# Side-chain changes at a nanobody interface with FMN reductase

The target is a bacterial FMN reductase, with the sequence: MRLRVLGLAGSPRRRGNTELLLDQVLAGAANRGAQTEKLILADMRIGPCRECDSCSETGRCVQQDDYQLLYPRLIKAERIVLAAPIFFTGLPAQAKAFIDRCQCFWARKHVLKDPLPSTDTGVQRQGFLVSTAGGADVSFQCAIRAVKAFLETLDAQYGGELSFPGVDEKGAILNHPTALEDAFALGKSLARPGEG

The starting binder is a nanobody of 124 residues: DVQLVESGGGLVHPGGSLRLSCAASGRTLFLNTMGWFRQAPGKDREFVAAIRLSDGRTYYADSVQGRFTISRDNDKNSVYLQMNSLKPEDTAVYYCAANHLFNITSKKEDYDYWGRGTQVTVSS

Here is the predicted structure of the unmutated complex.
């Protein structure tokens, strides 16, 4: 069985720096035989969690929008890569809205005590952050903490980040001396089975 | 949750060689970069070299390029710094460092875990 690598483009705009990096990560994973899929969160209708608590009964969110397409993919993926720029020290609103909807996984795990099924390969789930920031001194730690919390709801381990400060203009990552190569190398690394 | 232990420091004459070792223990599976910094008396801690554990990509400070070689042994969760052609200016406490960052960086603020250091003295 081939590993599933799910790439989530969390930028509010298309073809920005983090999506360009994500494309290289997915290409690297495919180069090593992984099955890859990219979902563009900005193209999906995913509203915020409304704190209705219905998921405490079922482990599923009742809100009928495009998050319902993400739920089964999150369960099946052995590798999850969230690519998003830093907005105001953290993740952009679209990415955070997606993460908040994963309250249903938190409820499944902690309220219903209903563990996720093993992936088709049996390989431990891992996730990664791919990010850029316009300022040279911007911290990625708030975004990293949010991603770690999200991954814990899936019993996924945080595998690390690929992050580049000082990348401001749309497309500027293309001129970075190493970033695309690093992203491709990350993709190749993700495709190995690894241990949890 | 991650411990780094350096060894191999000591006293050596100019032109000599030393090999430093750093062993990582604890939750090491998600370390992506390991490297070395050094601090001479009265100076700030400065970058020496780093290696990406997954593919062995390396980066060196200009002052050590061509003289020092960083290497890894992933089976032992260890990295090594081979220091050749040592100069009195290389005298410092050498610190092992590690992080979860996949891209290599020379900024000390980007490293999450640090060893206690090992002294290297280059003297007649």
């Amino acid at each position: 069985m081939r590993l599933r690598v799910l790439g989530l483009a969390g930028s509010p705009r298309r073809r920005g720096n983090t999506e360009l990096l994500l494309d290289q990560v997915l290409a690297g994973a495919a180069n090593r035989g992984a099955q890859t899929e990219k979902l563009i969160l900005a193209d999906m209708r995913i509203g915020p969690c409304r704190e209705c608590d219905s998921c405490s009964e079922t482990g599923r969110c009742v809100q009928q929008d495009d998050y319902q397409l993400l739920y089964p993919r999150l369960i099946k993926a052995e590798r999850i890569v969230l690519a998003a720029p830093i907005f105001f020290t953290g993740l952009p609103a679209q990415a955070k809205a997606f993460i908040d909807r994963c309250q249903c996984f938190w409820a499944r795990k902690h309220v219903l005590k209903d563990p996720l099924p093993s992936t088709d390969t049996g390989v431990q789930r891992q996730g990664f952050l791919v990010s850029t920031a316009g300022g040279a001194d911007v911290s990625f730690q708030c975004a990293i903490r949010a991603v770690k919390a999200f991954l814990e709801t899936l019993d996924a381990q945080y595998g690390g980040e690929l992050s580049f400060p000082g990348v401001d203009e749309k497309g500027a990552i293309l001129n970075h001396p190493t970033a695309l190569e690093d992203a491709f190398a990350l993709g190749k690394s993700l495709a190995r089975p690894g241990e949890g | 949750d991650v411990q780094l232990v350096e060894s191999g420091g000591g006293l050596v004459h100019p032109g000599g060689s030393l090999r430093l070792s750093c062993a990582a223990s604890g939750r090491t599976l998600f370390l992506n970069t390991m490297g070395w910094f050094r601090q001479a008396p009265g100076k700030d801690r400065e970058f020496v070299a780093a290696i990406r554990l997954s593919d062995g990509r390396t980066y060196y400070a200009d002052s050590v390029q061509g003289r020092f070689t960083i290497s890894r042994d992933n089976d032992k969760n260890s990295v090594y710094l081979q220091m050749n052609s040592l100069k009195p200016e290389d005298t410092a406490v050498y610190y092992c460092a590690a992080n979860h960052l996949f891209n290599i960086t020379s900024k000390k603020e980007d490293y999450d875990y640090w060893g206690r250091g090992t002294q290297v003295t280059v003297s007649s």

The site on the target comprises a strand from Glu161 to Pro165, the preceding loop from Gln157 to Gly160, and a helix bearing Glu181, Asp182, Ala185, Leu186 and Ser189. Of the binder's three recognition loops, CDR1 lies against the target loop, CDR2 faces the acidic residues of the helix, and CDR3 pairs its backbone with the strand.

Numbering is sequential along each chain and follows no antibody scheme; every residue named above position 124 belongs to the target. All structures and outcomes come from computational prediction, and none has been measured. Each variant is built on, and compared with, the best design so far, called the reference.

## The strand edge at Glu161

The first variant combines Ser54Ala with His100Ser and is predicted to bind more tightly than the starting design. The binder's His100 holds target Glu161 only backbone to backbone. Serine keeps that pairing and adds a hydrogen bond, as suits a small hydroxyl group beside a glutamate. Binder Leu101 also gains contact with Ser163, while Phe30 draws away from Gln126 and Gln157. Position 54 in CDR2 only grazes the helix before and after, so Ser100 is the likelier cause, although it is not tested alone. Both changes enter the reference.

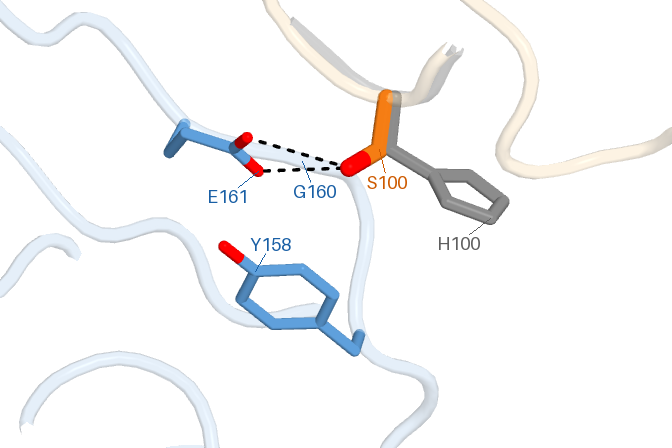
His100Ser beside target Tyr158, Gly160 and Glu161, with the old side chain in gray, the new one in orange and target residues in blue. Throughout, dashed lines are the polar contacts of just the one model drawn; the text follows the consensus of the predictions, so the two can differ.

## The helix face and the surface around Phe164

With Asp55His and Lys107Val, the modelled interface deteriorates sharply. In the reference, Asp55 of CDR2 sits at the fringe of target Ala185, and Lys107 of CDR3 donates a hydrogen bond to the backbone of Ala136. A valine side chain cannot make that bond, but the variant has no reliable placement on the target, so the responsible change cannot be identified.

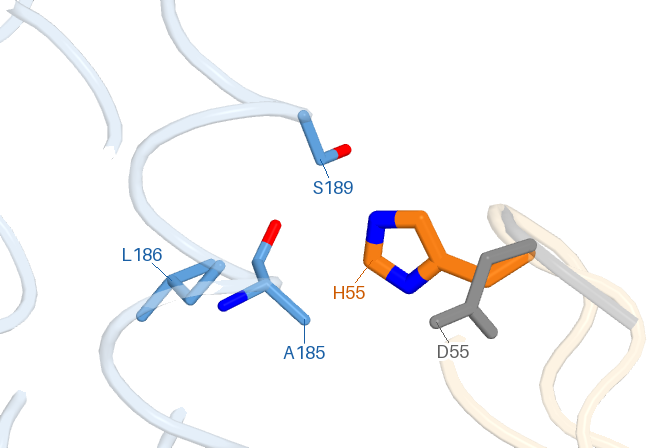
Asp55His laid onto the reference pose, near target Ala185, Leu186 and Ser189.

Pairing Asp55Tyr with Asn103His also has a strongly negative predicted effect. The binder's Asn103, in CDR3, rests against target Leu162 and Phe164 and hydrogen-bonds to the backbone of Ser163. A histidine ring may fit this space less well than the compact amide. However, no dependable complex emerges, and the tyrosine could equally contribute.

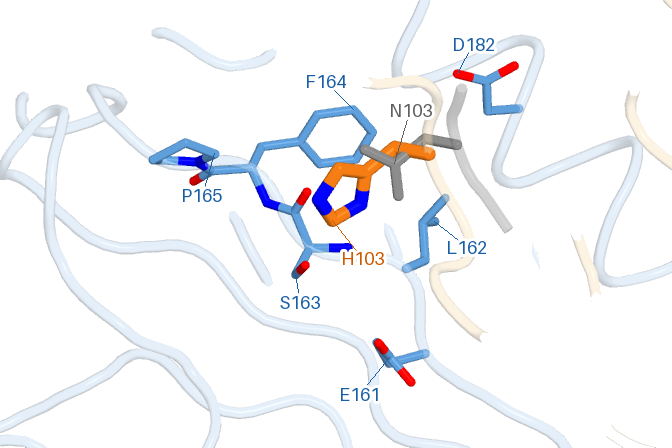
Asn103His superimposed on the reference pose, with target Glu161 to Pro165 and Asp182.

The variant carrying Arg57Lys and Asn103Gly is predicted to bind far more weakly. Lysine retains the charge with which Arg57 of CDR2 forms a salt bridge to target Glu181, whereas glycine removes the side chain at 103 and may loosen CDR3. Glycine is the more drastic change, but the binder's position is too uncertain to show what goes astray.

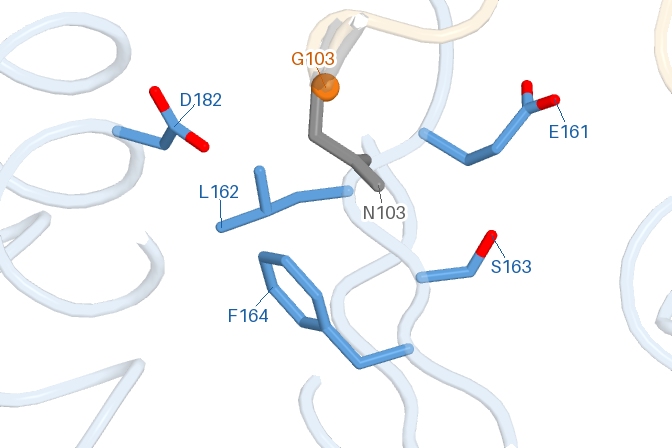
Asn103Gly placed on the reference pose, with target Glu161 to Phe164 and Asp182.

Phe30Val with Asn103Tyr brings another large deterioration of the modelled interface. Phe30 in CDR1 only brushes target Tyr158 and Gly159, so it has little direct contact to lose, while tyrosine puts a bulky ring where asparagine fits against the strand. Crowding is plausible but unconfirmed, because this variant also lacks a trustworthy pose. The reference still carries only Ser54Ala and His100Ser.

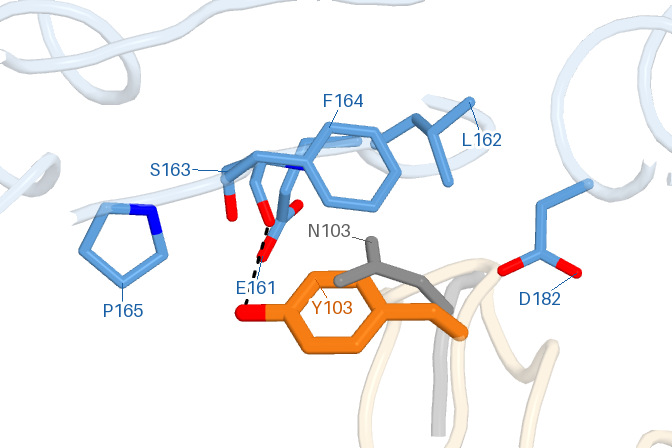
Asn103Tyr with target residues Glu161 to Pro165 and Asp182.

## Polar contacts with Ser163 and Asp182

When Arg57Lys is combined with Leu101Gln, the modelled interface improves. The binder's salt bridge from position 57 moves from target Glu181 to Asp182, which Asn103 now touches as well. In CDR3, Leu101 lies against Glu161 and Ser163, polar residues to which its side chain can offer no hydrogen bond. Glutamine keeps the contact with Glu161 and bonds to Ser163, which seems a better chemical match. Either change may supply the gain, and both are carried forward. Lysine at 57 is evidently acceptable, at least in this company.

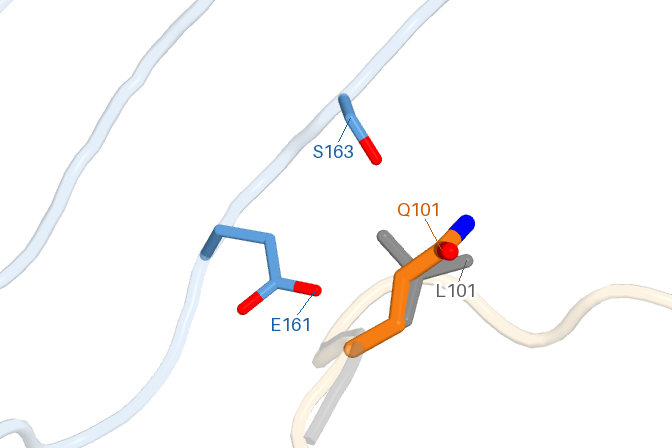
Leu101Gln next to target Glu161 and Ser163.

Asn103Ala together with Ile104Leu leaves predicted binding essentially unchanged. Alanine still touches target Phe164 but gives up Leu162, Asp182 and the bond to the Ser163 backbone, while position 104 has no stable contact in either form. Binder Lys107 also loses its bond to Ala136. Other residues may compensate: Gln101 takes up the Ser163 backbone, Lys57 adds a salt bridge to Glu181, and Phe30 settles against Gly159. Asparagine is thus replaceable in this setting, but neither change is kept.

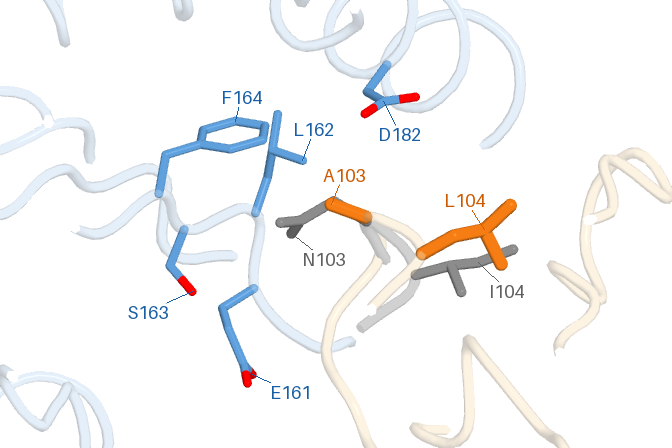
Asn103Ala and Ile104Leu, with target Glu161 to Phe164 and Asp182.

For Ser100Asn with Gln101Leu, the predicted effect is strongly negative. The backbone pairing at binder position 100 survives, but the additional hydrogen bond to target Glu161 disappears, as does the bond from position 101 to Ser163. Further along CDR3, contacts with Ser189, Asp182 and Ala136 are lost. This suggests that the polar pair helps to seat the whole loop, and the reference keeps Ser100 and Gln101.

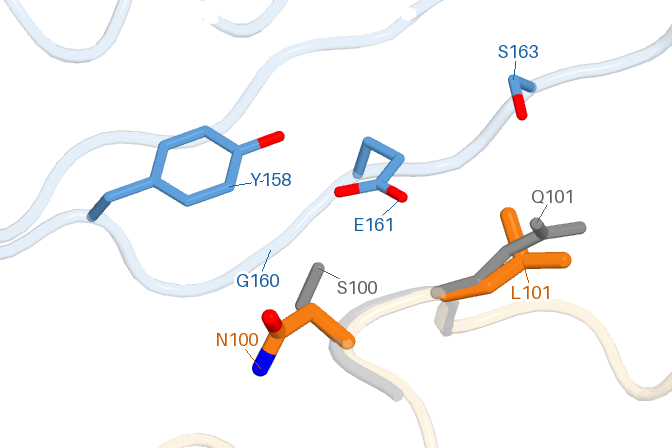
Ser100Asn and Gln101Leu facing target Tyr158, Gly160, Glu161 and Ser163.

## The loop leading into the strand

A variant with Phe30Met and Asn99Thr is predicted to bind more tightly. In the current reference, binder Phe30 leans on target Gln157 and Tyr158. Methionine lies against Gly159 instead, and the neighbouring Leu29 gains contact with Gln157. A flexible chain may follow the exposed backbone at a glycine more easily than a rigid ring does. In CDR3, Thr99 just reaches Glu161, where Asn99 has no persistent contact. The contributions cannot be separated, and both changes pass into the reference.

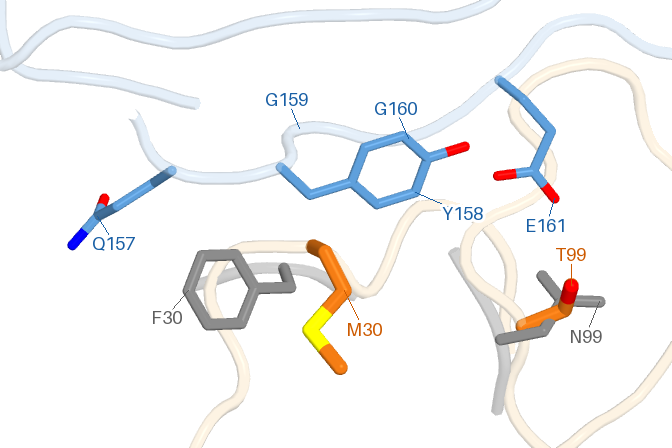
Phe30Met and Asn99Thr along target residues Gln157 to Glu161.

The modelled interface deteriorates with Leu29Ile and Asn103Leu. Isoleucine preserves the CDR1 contact with target Gln157, so the visible losses lie in CDR3. Leucine is close to asparagine in size but has no polar group, and it retains only the contact with Phe164. Binder Gln101 gains a bond to the Ser163 backbone but loses its backbone bond to Glu161, and Phe102 parts from Ser189. The variant is set aside.

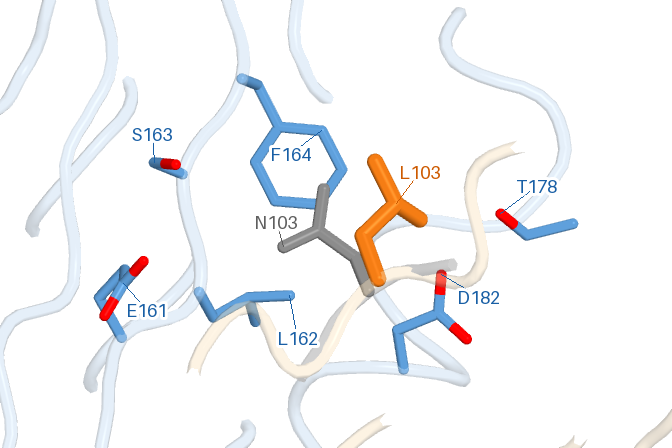
Asn103Leu among target Glu161 to Phe164, Thr178 and Asp182.

## Charged contacts and the patch between strand and helix

Lys57Ser combined with Ser100Arg is predicted to bind much more weakly. Serine at 57 has neither the length nor the charge to bridge to target Asp182. Arginine at 100 might seem a natural partner for Glu161, yet it ends up near the target's positively charged Lys148, and the bonds from positions 100 and 101 to Glu161 are lost. Binder Phe102 and Asn103 also lose contact with Ser189 and Asp182, respectively. Lost attraction and new repulsion probably both contribute.

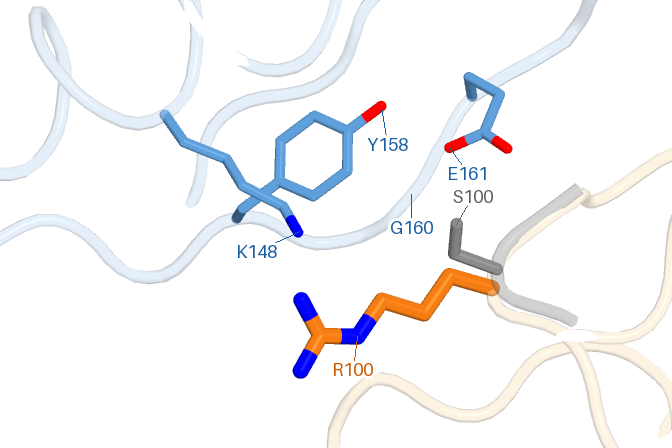
Ser100Arg with target Lys148, Tyr158, Gly160 and Glu161.

Arg52Ser and Phe102Leu together have a large negative predicted effect. Without Arg52, CDR2 loses its salt bridge from that position to target Asp182, and the bridge from Lys57 goes too. Binder Phe102 spans a largely hydrophobic patch from Leu162 on the strand to Ala185, Leu186 and Ser189 on the helix. Leucine keeps the backbone pairing but lies toward Gly160 and Glu161, retaining only Leu186 of the helix. Met30 also leaves Gly159, and Gln101 loses its bond to Ser163. Each change appears to loosen the hold on the helix.

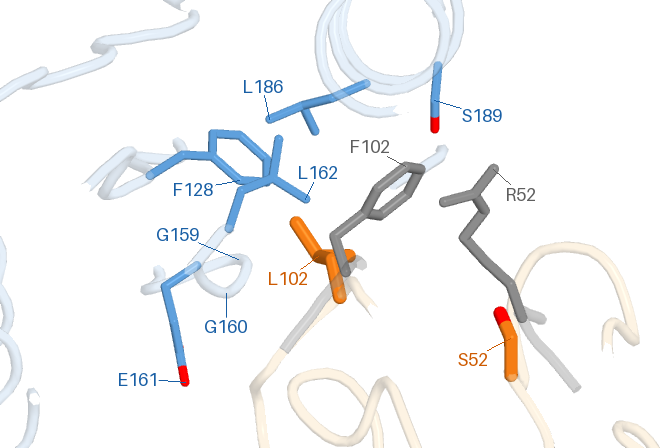
Phe102Leu and Arg52Ser, with target Phe128, Gly159 to Leu162, Leu186 and Ser189.

## The strand from Leu162 to Phe164

Met30Phe with Asn103Gly is predicted to bind more weakly. The restored phenylalanine only skims target Tyr158 and Gly159, without the closer fit of methionine. Glycine loses Phe164 and the bond to Ser163, keeping only marginal contact with Leu162 and Asp182. Binder Gln101 again bonds to the Ser163 backbone, which apparently does not make up for the reduced packing.

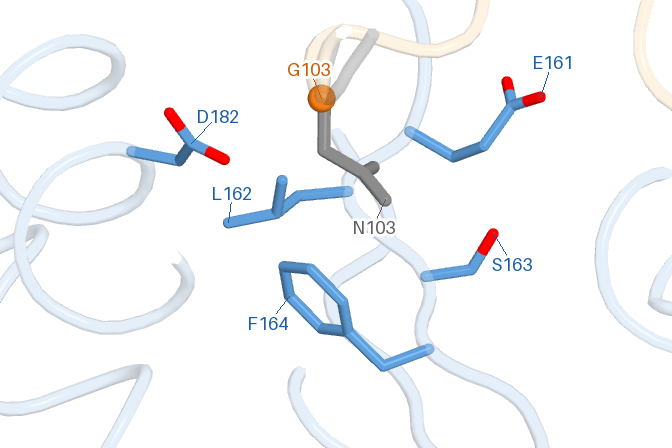
Asn103Gly beside target Glu161 to Phe164 and Asp182.

When Gln101Lys accompanies Asn103Gly, the predicted effect is again negative. Lysine reaches the backbone of target Ser163 but does not reproduce glutamine's bonding to both Glu161 and Ser163. Glycine is as detached as before. Since alanine at 103 still touches Phe164 and is tolerated in an earlier reference, even a methyl group may be useful there, although glycine is never tested alone.

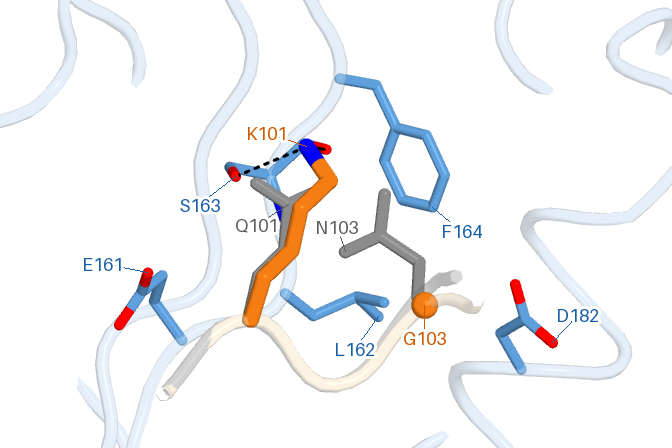
Asn103Gly and Gln101Lys against target Glu161 to Phe164 and Asp182.

With Lys57His and Asn103Met, the modelled interface deteriorates. Histidine, shorter than lysine and mostly uncharged, loses the salt bridge to target Asp182 and finds no lasting partner. Methionine touches only Phe164, while binder Gln101 picks up the Ser163 backbone. Both changed positions therefore let go of Asp182, which may explain the decline.

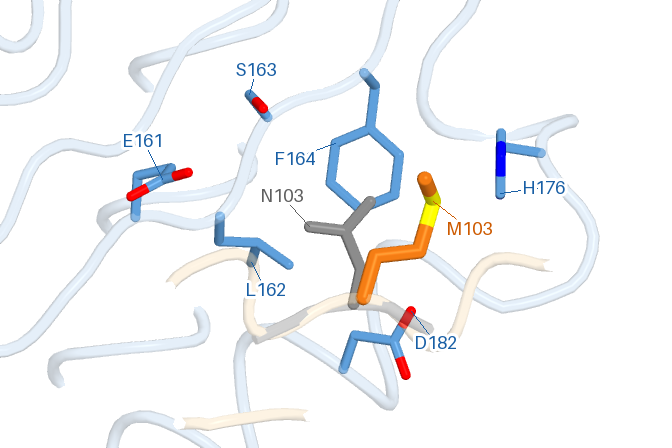
Asn103Met with target Glu161 to Phe164, His176 and Asp182.

## The helix from Ala185 to Ser189

The combination of Phe102Met and Lys107Trp is predicted to bind far more weakly. Like leucine, methionine at 102 keeps the backbone pairing and the contacts with target Leu162 and Leu186, but exchanges Ala185 and Ser189 for Gly160 and Glu161; it also reaches Phe128. Tryptophan loses lysine's bond to Ala136 without a stable replacement, and binder Asn103 separates from Asp182. Hydrophobicity alone may be insufficient at 102, though the loss at 107 could matter as much.

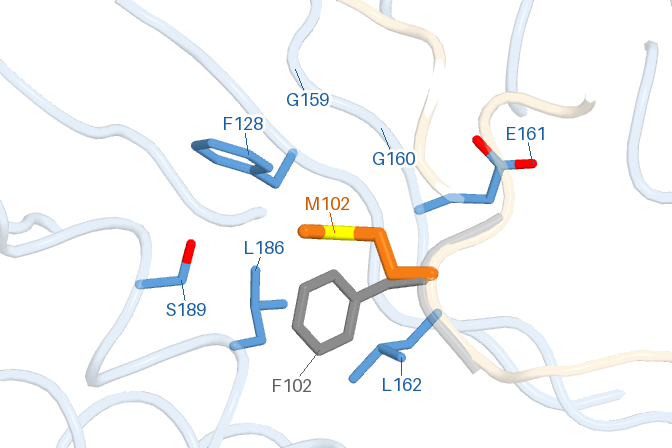
Phe102Met amid target Phe128, Gly159 to Leu162, Leu186 and Ser189.

Asp55Phe with Phe102Tyr has a strongly negative predicted effect. Binder Phe55 gains contact with target Ala185, Lys188 and Ser189, a stretch that aspartate scarcely reaches. Tyr102 keeps most of phenylalanine's contacts, losing Ser189 but adding a hydrogen bond to the Ala185 backbone. These contacts do not explain so large a decline. Burying a hydroxyl may be costly, or Asp55 may have an indirect role.

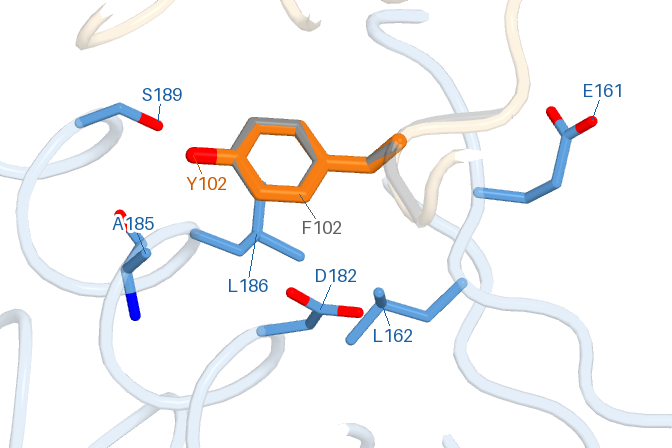
Phe102Tyr with target Glu161, Leu162, Asp182, Ala185, Leu186 and Ser189.

## The interface as a whole

The best design carries Phe30Met, Ser54Ala, Arg57Lys, Asn99Thr, His100Ser and Leu101Gln. It is predicted to bind much more tightly than the starting nanobody, and its interface is modelled with confidence.

Its sequence is: DVQLVESGGGLVHPGGSLRLSCAASGRTLMLNTMGWFRQAPGKDREFVAAIRLADGKTYYADSVQGRFTISRDNDKNSVYLQMNSLKPEDTAVYYCAATSQFNITSKKEDYDYWGRGTQVTVSS

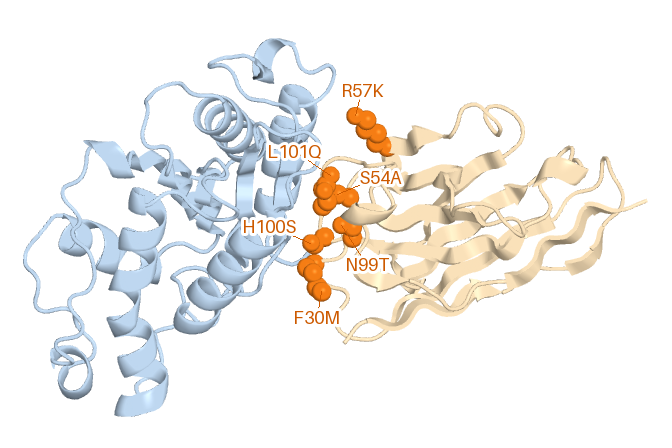
The final complex, with the target in pale blue, the binder in pale orange and the side chains that differ from the start as orange spheres.

The predictions favor a binder whose CDR3 pairs with the target strand at Glu161 and reinforces that pairing with polar side chains: a small hydroxyl at 100 and glutamine at 101. Phenylalanine is preferred at 102, where it links Leu162 to the helix. Position 103 suits a compact residue, with asparagine making the fullest contact and alanine tolerated in one combination. Around this core, the favored arrangement has positive charges at binder positions 52 and 57 facing Asp182, Leu29 and Met30 against the target loop, and hydrogen bonds from Asn32 and Lys107 to the backbone at Gly159 and Ala136.

The predictions disfavor variants with a larger or positive residue at 100, a substitute for phenylalanine at 102, or glycine, a ring or a long hydrophobic chain at 103. Variants that remove the charge at 52, 55, 57 or 107 also fare worse. Because the changes come in pairs, these preferences are inferences, best supported where different combinations point the same way.